# Mutating a minibinder against alkyl hydroperoxide reductase E

The target is alkyl hydroperoxide reductase E from Streptomyces.

Target sequence: MAIEVGDEAPDFELKDNHGRTVRLADFRGEKNVVLLFYPFAFTGVCTGELCALRDELPRFENDDTQLLAVSNDSIHTLRVFAEQEGLEYPLLSDFWPHGETSRAYGVFDEDKGCAVRGTFIIDKAGTVRWSVVNGLPDARDLNDYIKALEAL

Starting binder: SKMTVKEKARALYYAILNASISASGYYYDNIIESKEEVDEEKIEKTLETVEKILEAARLEMEDILNQ

The predicted pose of the binder on its target:
């Protein structure tokens, strides 16, 4: 069952595409977090969503908010993907234990072996304030993230 | 701690799965279902990216086997 609004966001410690360790707790008291799960690097819907966020990045990554994207790809894949698509926000690897963070958020598809399209907006206290979970073919609307961030 | 043999096997499975999906998906989107003309330059650039995806998979498999 996916994490719901009002829940404490599950903690995580993941490597990003640069090999840096990123913890959810790093942002406690400092920044709201937009945490975006997606199935696979280099695929069309995923790339479209991530590039749209790139093109509007200051709205999602600034002094008050951090954007983090999570997939089950390895850090090696994520490095190539970020370079190819010019992505400048952290891409976090949930590769091993495979899908551990995705499962904690209730957005891992066991049959397909990947995360579905879940987005969670987590406030500075670590509480989930907004979320959406879409199926694999259904792109998410970044304008909904903007509205949710404005309501914090 | 080090990975067990079963854990290594499972991780290798996922490295192969991810590479297959990413490489074939990228090729499909840019060559087979491309909205733009597919000339020789586009084919070469697409294959360069596919090679990078497969090399990333090789590196991950190497990391797994060395656990």

All structures and changes in binding described here are computational predictions, and none has been checked by experiment.

## Step 1: I21F/I53V

In the binder, Ile21 on helix 1 rests against the target's Phe40, and Ile53 on helix 2 against the target's Phe42. Mutating both is expected to reduce affinity, so the starting design remains the baseline. The new side chains keep the same partners. A bulkier ring at 21 or a shorter side chain at 53 may fit less snugly, but the contacts cannot tell us which.

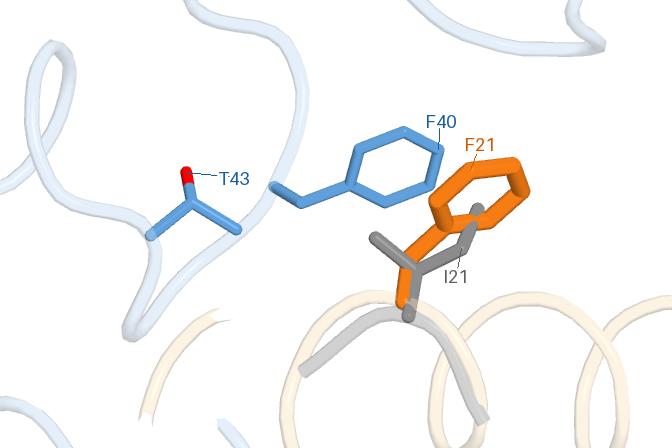
I21F near the target's Phe40 and Thr43, with the old side chain in gray, the new one in orange and target residues in blue. Throughout, dashed lines are the polar contacts of just the one model drawn; a bond that most other predictions lack is treated as absent in the text.

## Step 2: E7S/G25Y

Both sites are on binder helix 1, where Glu7 lies against the target's Trp96 and Gly25 just grazes its Phe42. The modelled interaction gets much weaker, and the pair is dropped. Ser7 hardly reaches Trp96, while Tyr25 meets the target's Thr43 and the binder's Asn18 leaves Phe40. A ring may be too much for the space a glycine occupied, though the shortening at 7 could also contribute.

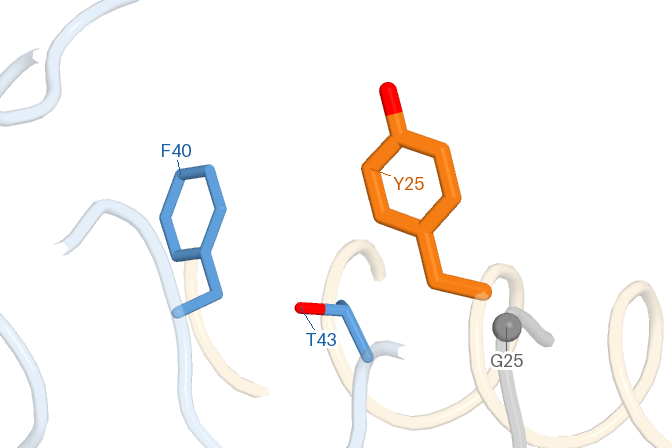
G25Y with the target's Phe40 and Thr43.

## Step 3: S22N/L54F

The binder's Ser22, on helix 1, hydrogen-bonds to the backbone of target Ala41 and touches Phe42. Leu54 on helix 2 has no lasting contact with the target. The variant comes out ahead in the prediction and becomes the baseline.

Asn22 keeps both of serine's interactions and adds a hydrogen bond to the target's Asp73, while Phe54 stays out of the interface. Elsewhere, binder Tyr14 picks up target Trp96, and binder Asn18 loses Phe40. The longer reach of the amide is the likeliest source of the gain, although the two mutations are not tested separately.

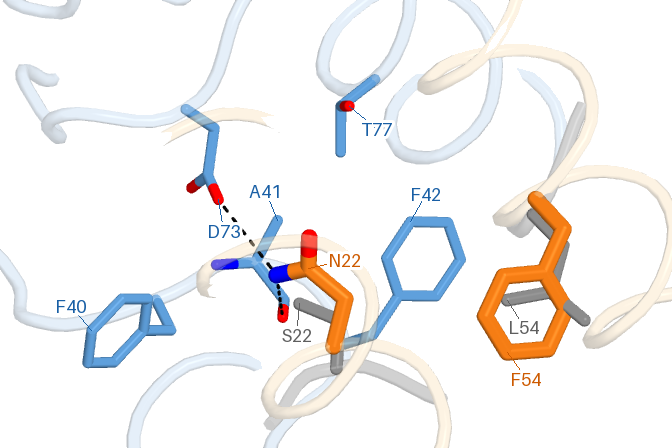
S22N/L54F with the target's Phe40, Ala41, Phe42, Asp73 and Thr77.

## Step 4: E7D/S34P

Here the binder's Glu7, next to target Trp96, is shortened, and Ser34, in the connecting loop and clear of the target, becomes proline. The pair is predicted to be harmless but brings no gain, so the baseline stands. Asp7 still reaches Trp96, which suggests that the full length of glutamate is unnecessary. Pro34 remains outside the interface.

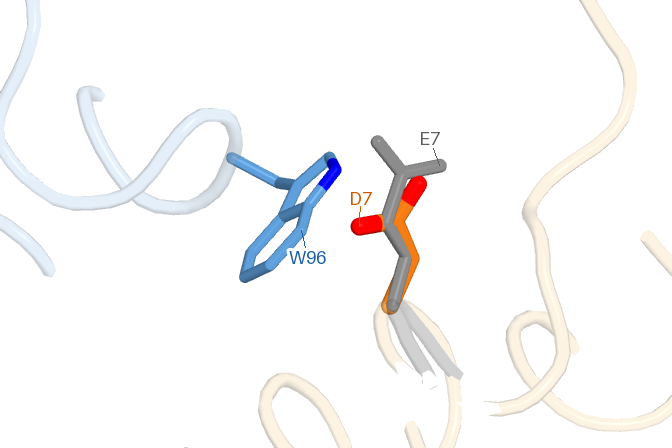
E7D beside the target's Trp96.

## Step 5: T49Y/E60K

Both residues belong to binder helix 2. Thr49 touches the target's Phe42 and Gln84, hydrogen-bonding to the latter, and Glu60 sits among its Ser74, His76 and Phe95. This variant falls far behind in the prediction and is set aside. It cannot be placed reliably on the target, so there are no new contacts to read. Tyrosine may overfill the threonine's site, or the reversed charge may be unwelcome beside His76.

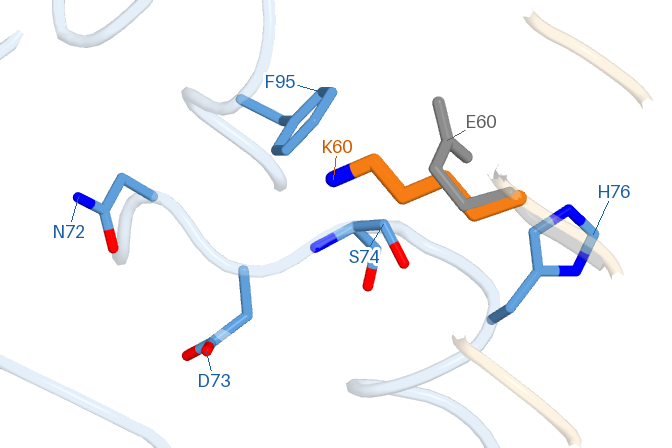
E60K, with the variant laid onto the earlier design's pose, near the target's Asn72, Asp73, Ser74, His76 and Phe95.

## Step 6: E33K/D39S/E62Q

These mutations replace acidic binder residues that do not engage the target: Glu33 and Asp39 in the loop, and Glu62 on helix 2. Together they are expected to enhance affinity, and all three enter the baseline.

None of the new residues contacts the target, although a backbone-to-backbone hydrogen bond appears between binder Tyr26 and target Phe42. A less negative binder might suit this rather acidic target, or the loop might settle differently, but the contacts give no firm explanation.

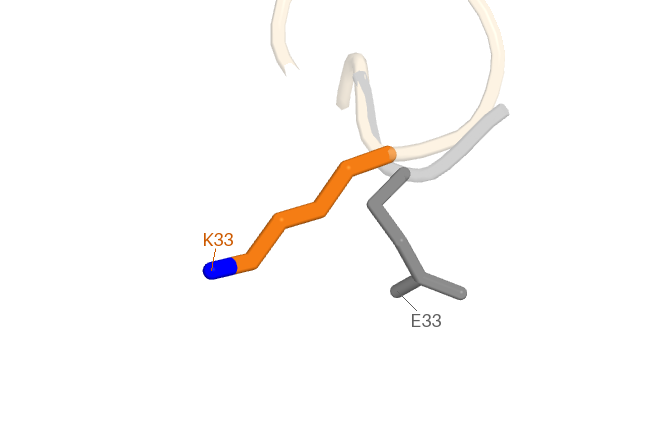
E33K, with no target residue close enough to be drawn.

## Step 7: A9R/Q67N

Neither Ala9 on binder helix 1 nor the C-terminal Gln67 has a regular partner on the target. Predicted affinity is essentially unchanged, and the baseline is kept. Arg9 and Asn67 find no partners either, which probably explains the indifference.

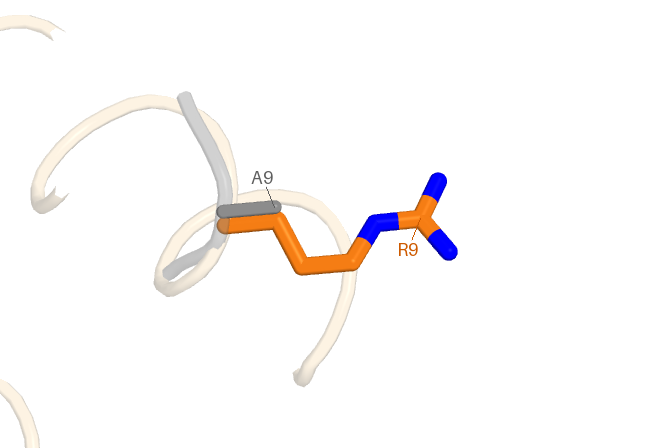
A9R, with no target residue near enough to show.

## Step 8: A56L/I64V

On binder helix 2, Ala56 nestles against the target's His76 and Thr77, and Ile64 against its Phe95. The pair is predicted to be very harmful and is not retained.

Leu56 keeps His76 but trades Thr77 for Val80, and Val64 only brushes Phe95. Helix 1 is affected too: binder Tyr14 loses Phe95 and Trp96, and Tyr26 loses its backbone bond to Phe42. Such distant effects suggest that leucine wedges the binder away from a surface that alanine lets it approach closely.

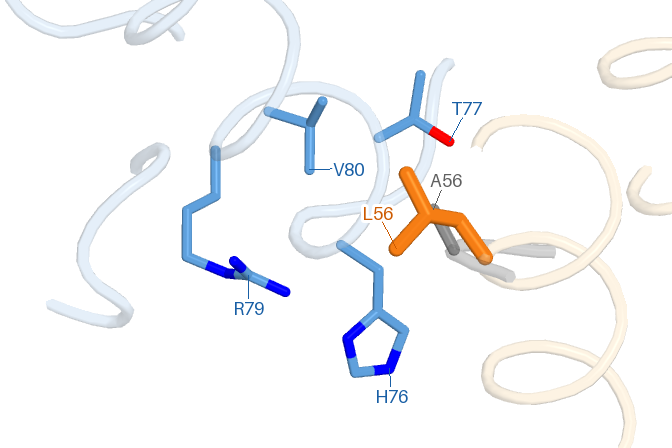
A56L with the target's His76, Thr77, Arg79 and Val80.

## Step 9: E7Y/K52I/D63L

Three charged binder residues give way to more hydrophobic ones. Glu7 touches target Trp96, while on helix 2 Lys52 lies across target Val80 and Asp63 hydrogen-bonds to target His76. The modelled interaction weakens sharply, and the baseline stays. No dependable binding mode emerges. Leucine cannot make aspartate's hydrogen bond, which is one plausible cause, but any of the three mutations could be involved.

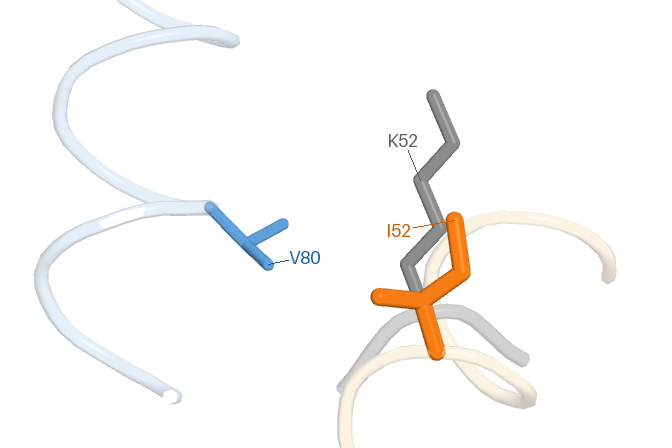
K52I beside the target's Val80.

## Step 10: A11L/N18W/N22F

Along binder helix 1, Ala11 touches the target's Trp96 and Asn18 hydrogen-bonds to the backbone of its Asn72. Asn22 bonds to the target's Ala41 backbone and Asp73 while touching Phe42. Enlarging all three is expected to reduce affinity greatly, and the variant is discarded. Its position on the target is too uncertain to interpret. Losing both amides while adding so much bulk probably leaves polar target groups unpaired and the helix without room.

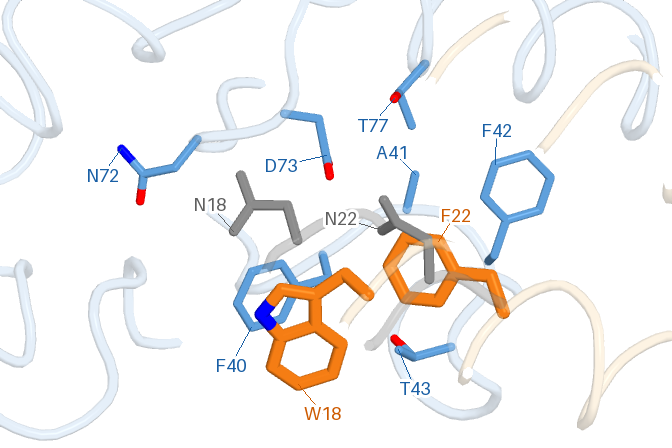
N18W/N22F with the target's Phe40, Ala41, Phe42, Thr43, Asn72, Asp73 and Thr77.

## Step 11: A9R/E44K

The binder's Ala9 and its helix 2 residue Glu44 both lie outside the interface. The variant comes out level in the prediction and is not adopted. Neither new side chain engages the target, so extra positive charge does not seem useful in itself. The backbone bond from binder Tyr26 to target Phe42 disappears at no evident cost, making it a doubtful explanation for step 6.

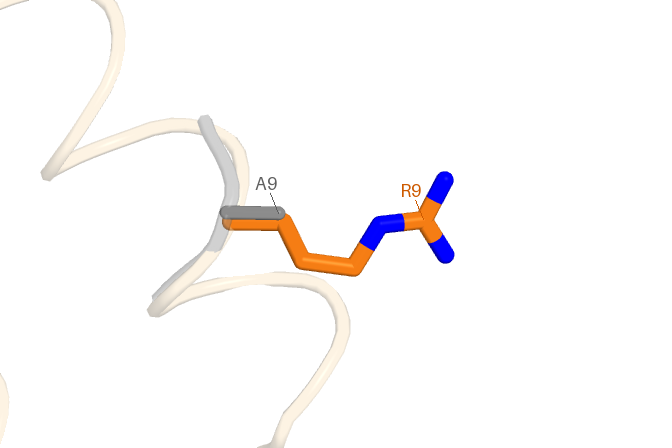
A9R, without any target residue in drawing range.

## Step 12: E7Y/L59H/I64V

The binder's Glu7, Leu59 and Ile64 lean on the target's Trp96, His76 and Phe95, respectively, the last two from helix 2. This combination is predicted to be harmful and goes no further. Tyr7 and His59 keep their partners, but Val64 loses Phe95. A polar imidazole may cover His76 less well than leucine does, although the contacts do not single out one mutation.

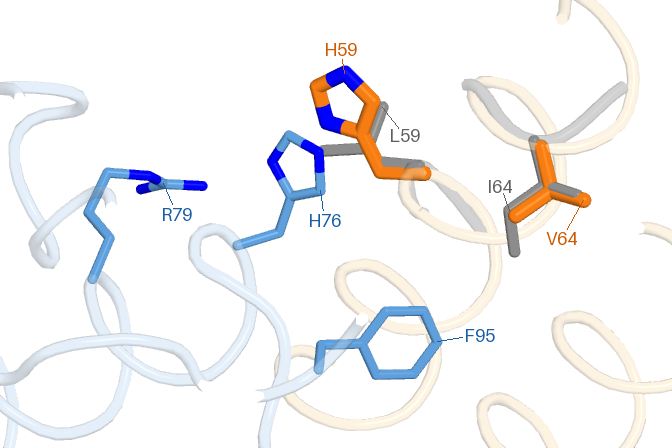
L59H/I64V with the target's His76, Arg79 and Phe95.

## Step 13: N18P/K33E/Q67N

Binder Asn18 hydrogen-bonds to the backbone of target Asn72, whereas Lys33 and Gln67 are away from the interface. The variant comes out behind in the prediction, leaving the baseline in place.

Pro18 touches the target's Phe40 but gives up the hydrogen bond. Binder Tyr14 also loses Trp96, and binder Thr49 loses Phe42. Proline is the natural suspect, since it tends to distort a helix, but undoing part of step 6 with K33E may matter too.

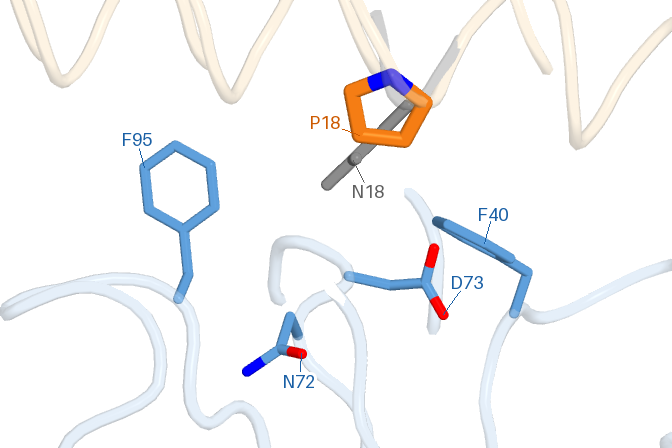
N18P with the target's Phe40, Asn72, Asp73 and Phe95.

## Step 14: E7D/M61F/I64V

The binder's Glu7 and Ile64 contact target Trp96 and Phe95, respectively, while Met61 on helix 2 has no partner on the target. The modelled interaction is about as strong as before, and the baseline is unchanged.

Asp7 holds on to Trp96, Phe61 makes no contact, and Val64 again loses Phe95. Binder Asp63 now also nestles against target His76. Unless something here compensates, I64V costs little, which points toward its companion mutations in steps 8 and 12.

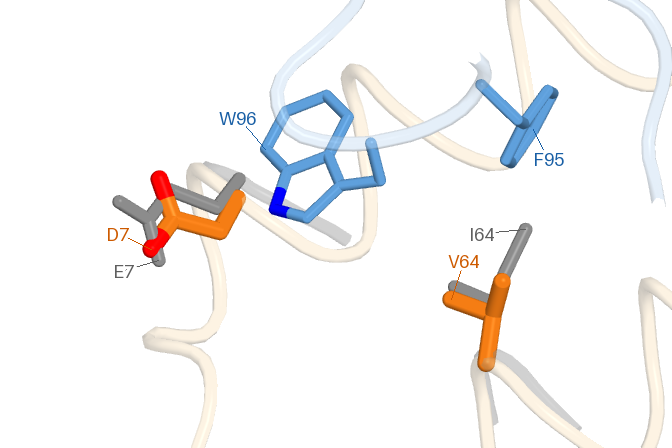
E7D/I64V with the target's Phe95 and Trp96.

## Step 15: A11M/A15M

These alanines sit a turn apart on binder helix 1, Ala11 against the target's Trp96 and Ala15 against its Phe95. The methionines are expected to reduce affinity and are not kept.

Met11 reaches both rings and Met15 retains Phe95. However, binder Ala56 loses Thr77, Glu60 loses Phe95, and Tyr26 loses its backbone bond to Phe42. The longer side chains appear to prop helix 2 away from the target.

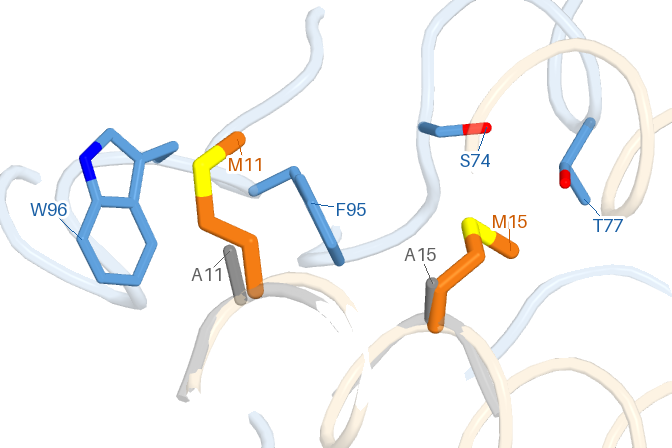
A11M/A15M with the target's Ser74, Thr77, Phe95 and Trp96.

## Step 16: E48K/Q67N

Glu48 on binder helix 2 and the terminal Gln67 make no sustained contact with the target. The mutations are predicted to be neutral, so the baseline holds. Both replacements stay clear of the target, and the bond between binder Tyr26 and the target's Phe42 backbone again lapses. As in step 11, an acid-to-lysine swap brings no apparent benefit.

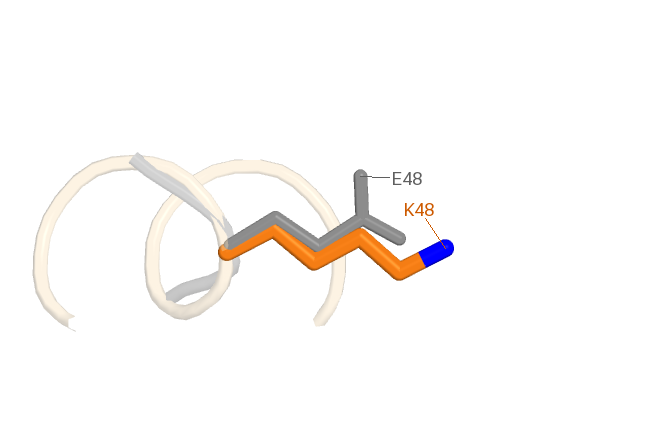
E48K, with no target residue close enough to appear.

## Step 17: L17E/V50I

Leu17 on binder helix 1 and Val50 on helix 2 are also uninvolved in the interface. The prediction puts this variant on a par with the baseline, and it is not carried forward. Neither replacement engages the target. Even an added acid seems tolerated, as does another loss of the binder's Tyr26 backbone bond.

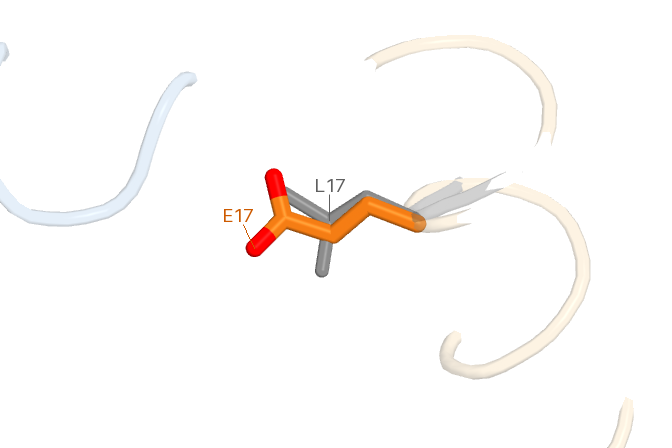
L17E, with no target residue near enough to be drawn.

## The resulting design

The best design is the baseline from step 6, carrying S22N/L54F/E33K/D39S/E62Q. It comes out ahead of the start in the prediction, with a confidently modelled interface.

Final binder: SKMTVKEKARALYYAILNASINASGYYYDNIIKSKEEVSEEKIEKTLETVEKIFEAARLEMQDILNQ

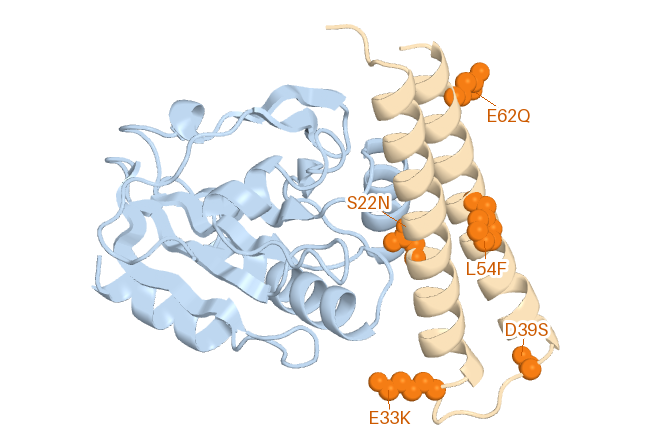
The whole final complex, with the target in pale blue, the binder in pale orange and side chains that differ from the start as orange spheres.

## What this target wants

The predictions favor two helices lying close against the target's aromatic residues. Binder Tyr14 spans Phe95, Trp96 and His98, with Met3, Glu7 and Arg10 also covering Trp96. Ile21 meets Phe40, and Tyr26, Thr49 and Ile53 gather around Phe42. Several of these positions are never mutated, so their roles rest on the modelled structure alone.

Compact polar side chains are favored where the target offers hydrogen bonds: binder Asn18 to the Asn72 backbone, Asn22 to the Ala41 backbone and Asp73, Thr49 to Gln84, and Asp63 to His76. Binder Asp29 also bonds to the backbone of target Gly44. Along the target's His76 to Val80 stretch, the best design keeps Lys52, Leu59 and Glu60. Binder position 7 accepts either acid, and 64 appears to tolerate valine.

The predictions argue against bulk at the binder's Ala11, Ala15, Gly25 and Ala56, against proline at 18, and against trading hydrogen-bonding residues for large hydrophobic ones. Each of these warnings comes from mutations made in combination. Away from the interface, the predictions favor Lys33, Ser39 and Gln62 as a group, without supporting a general rule that more positive charge helps.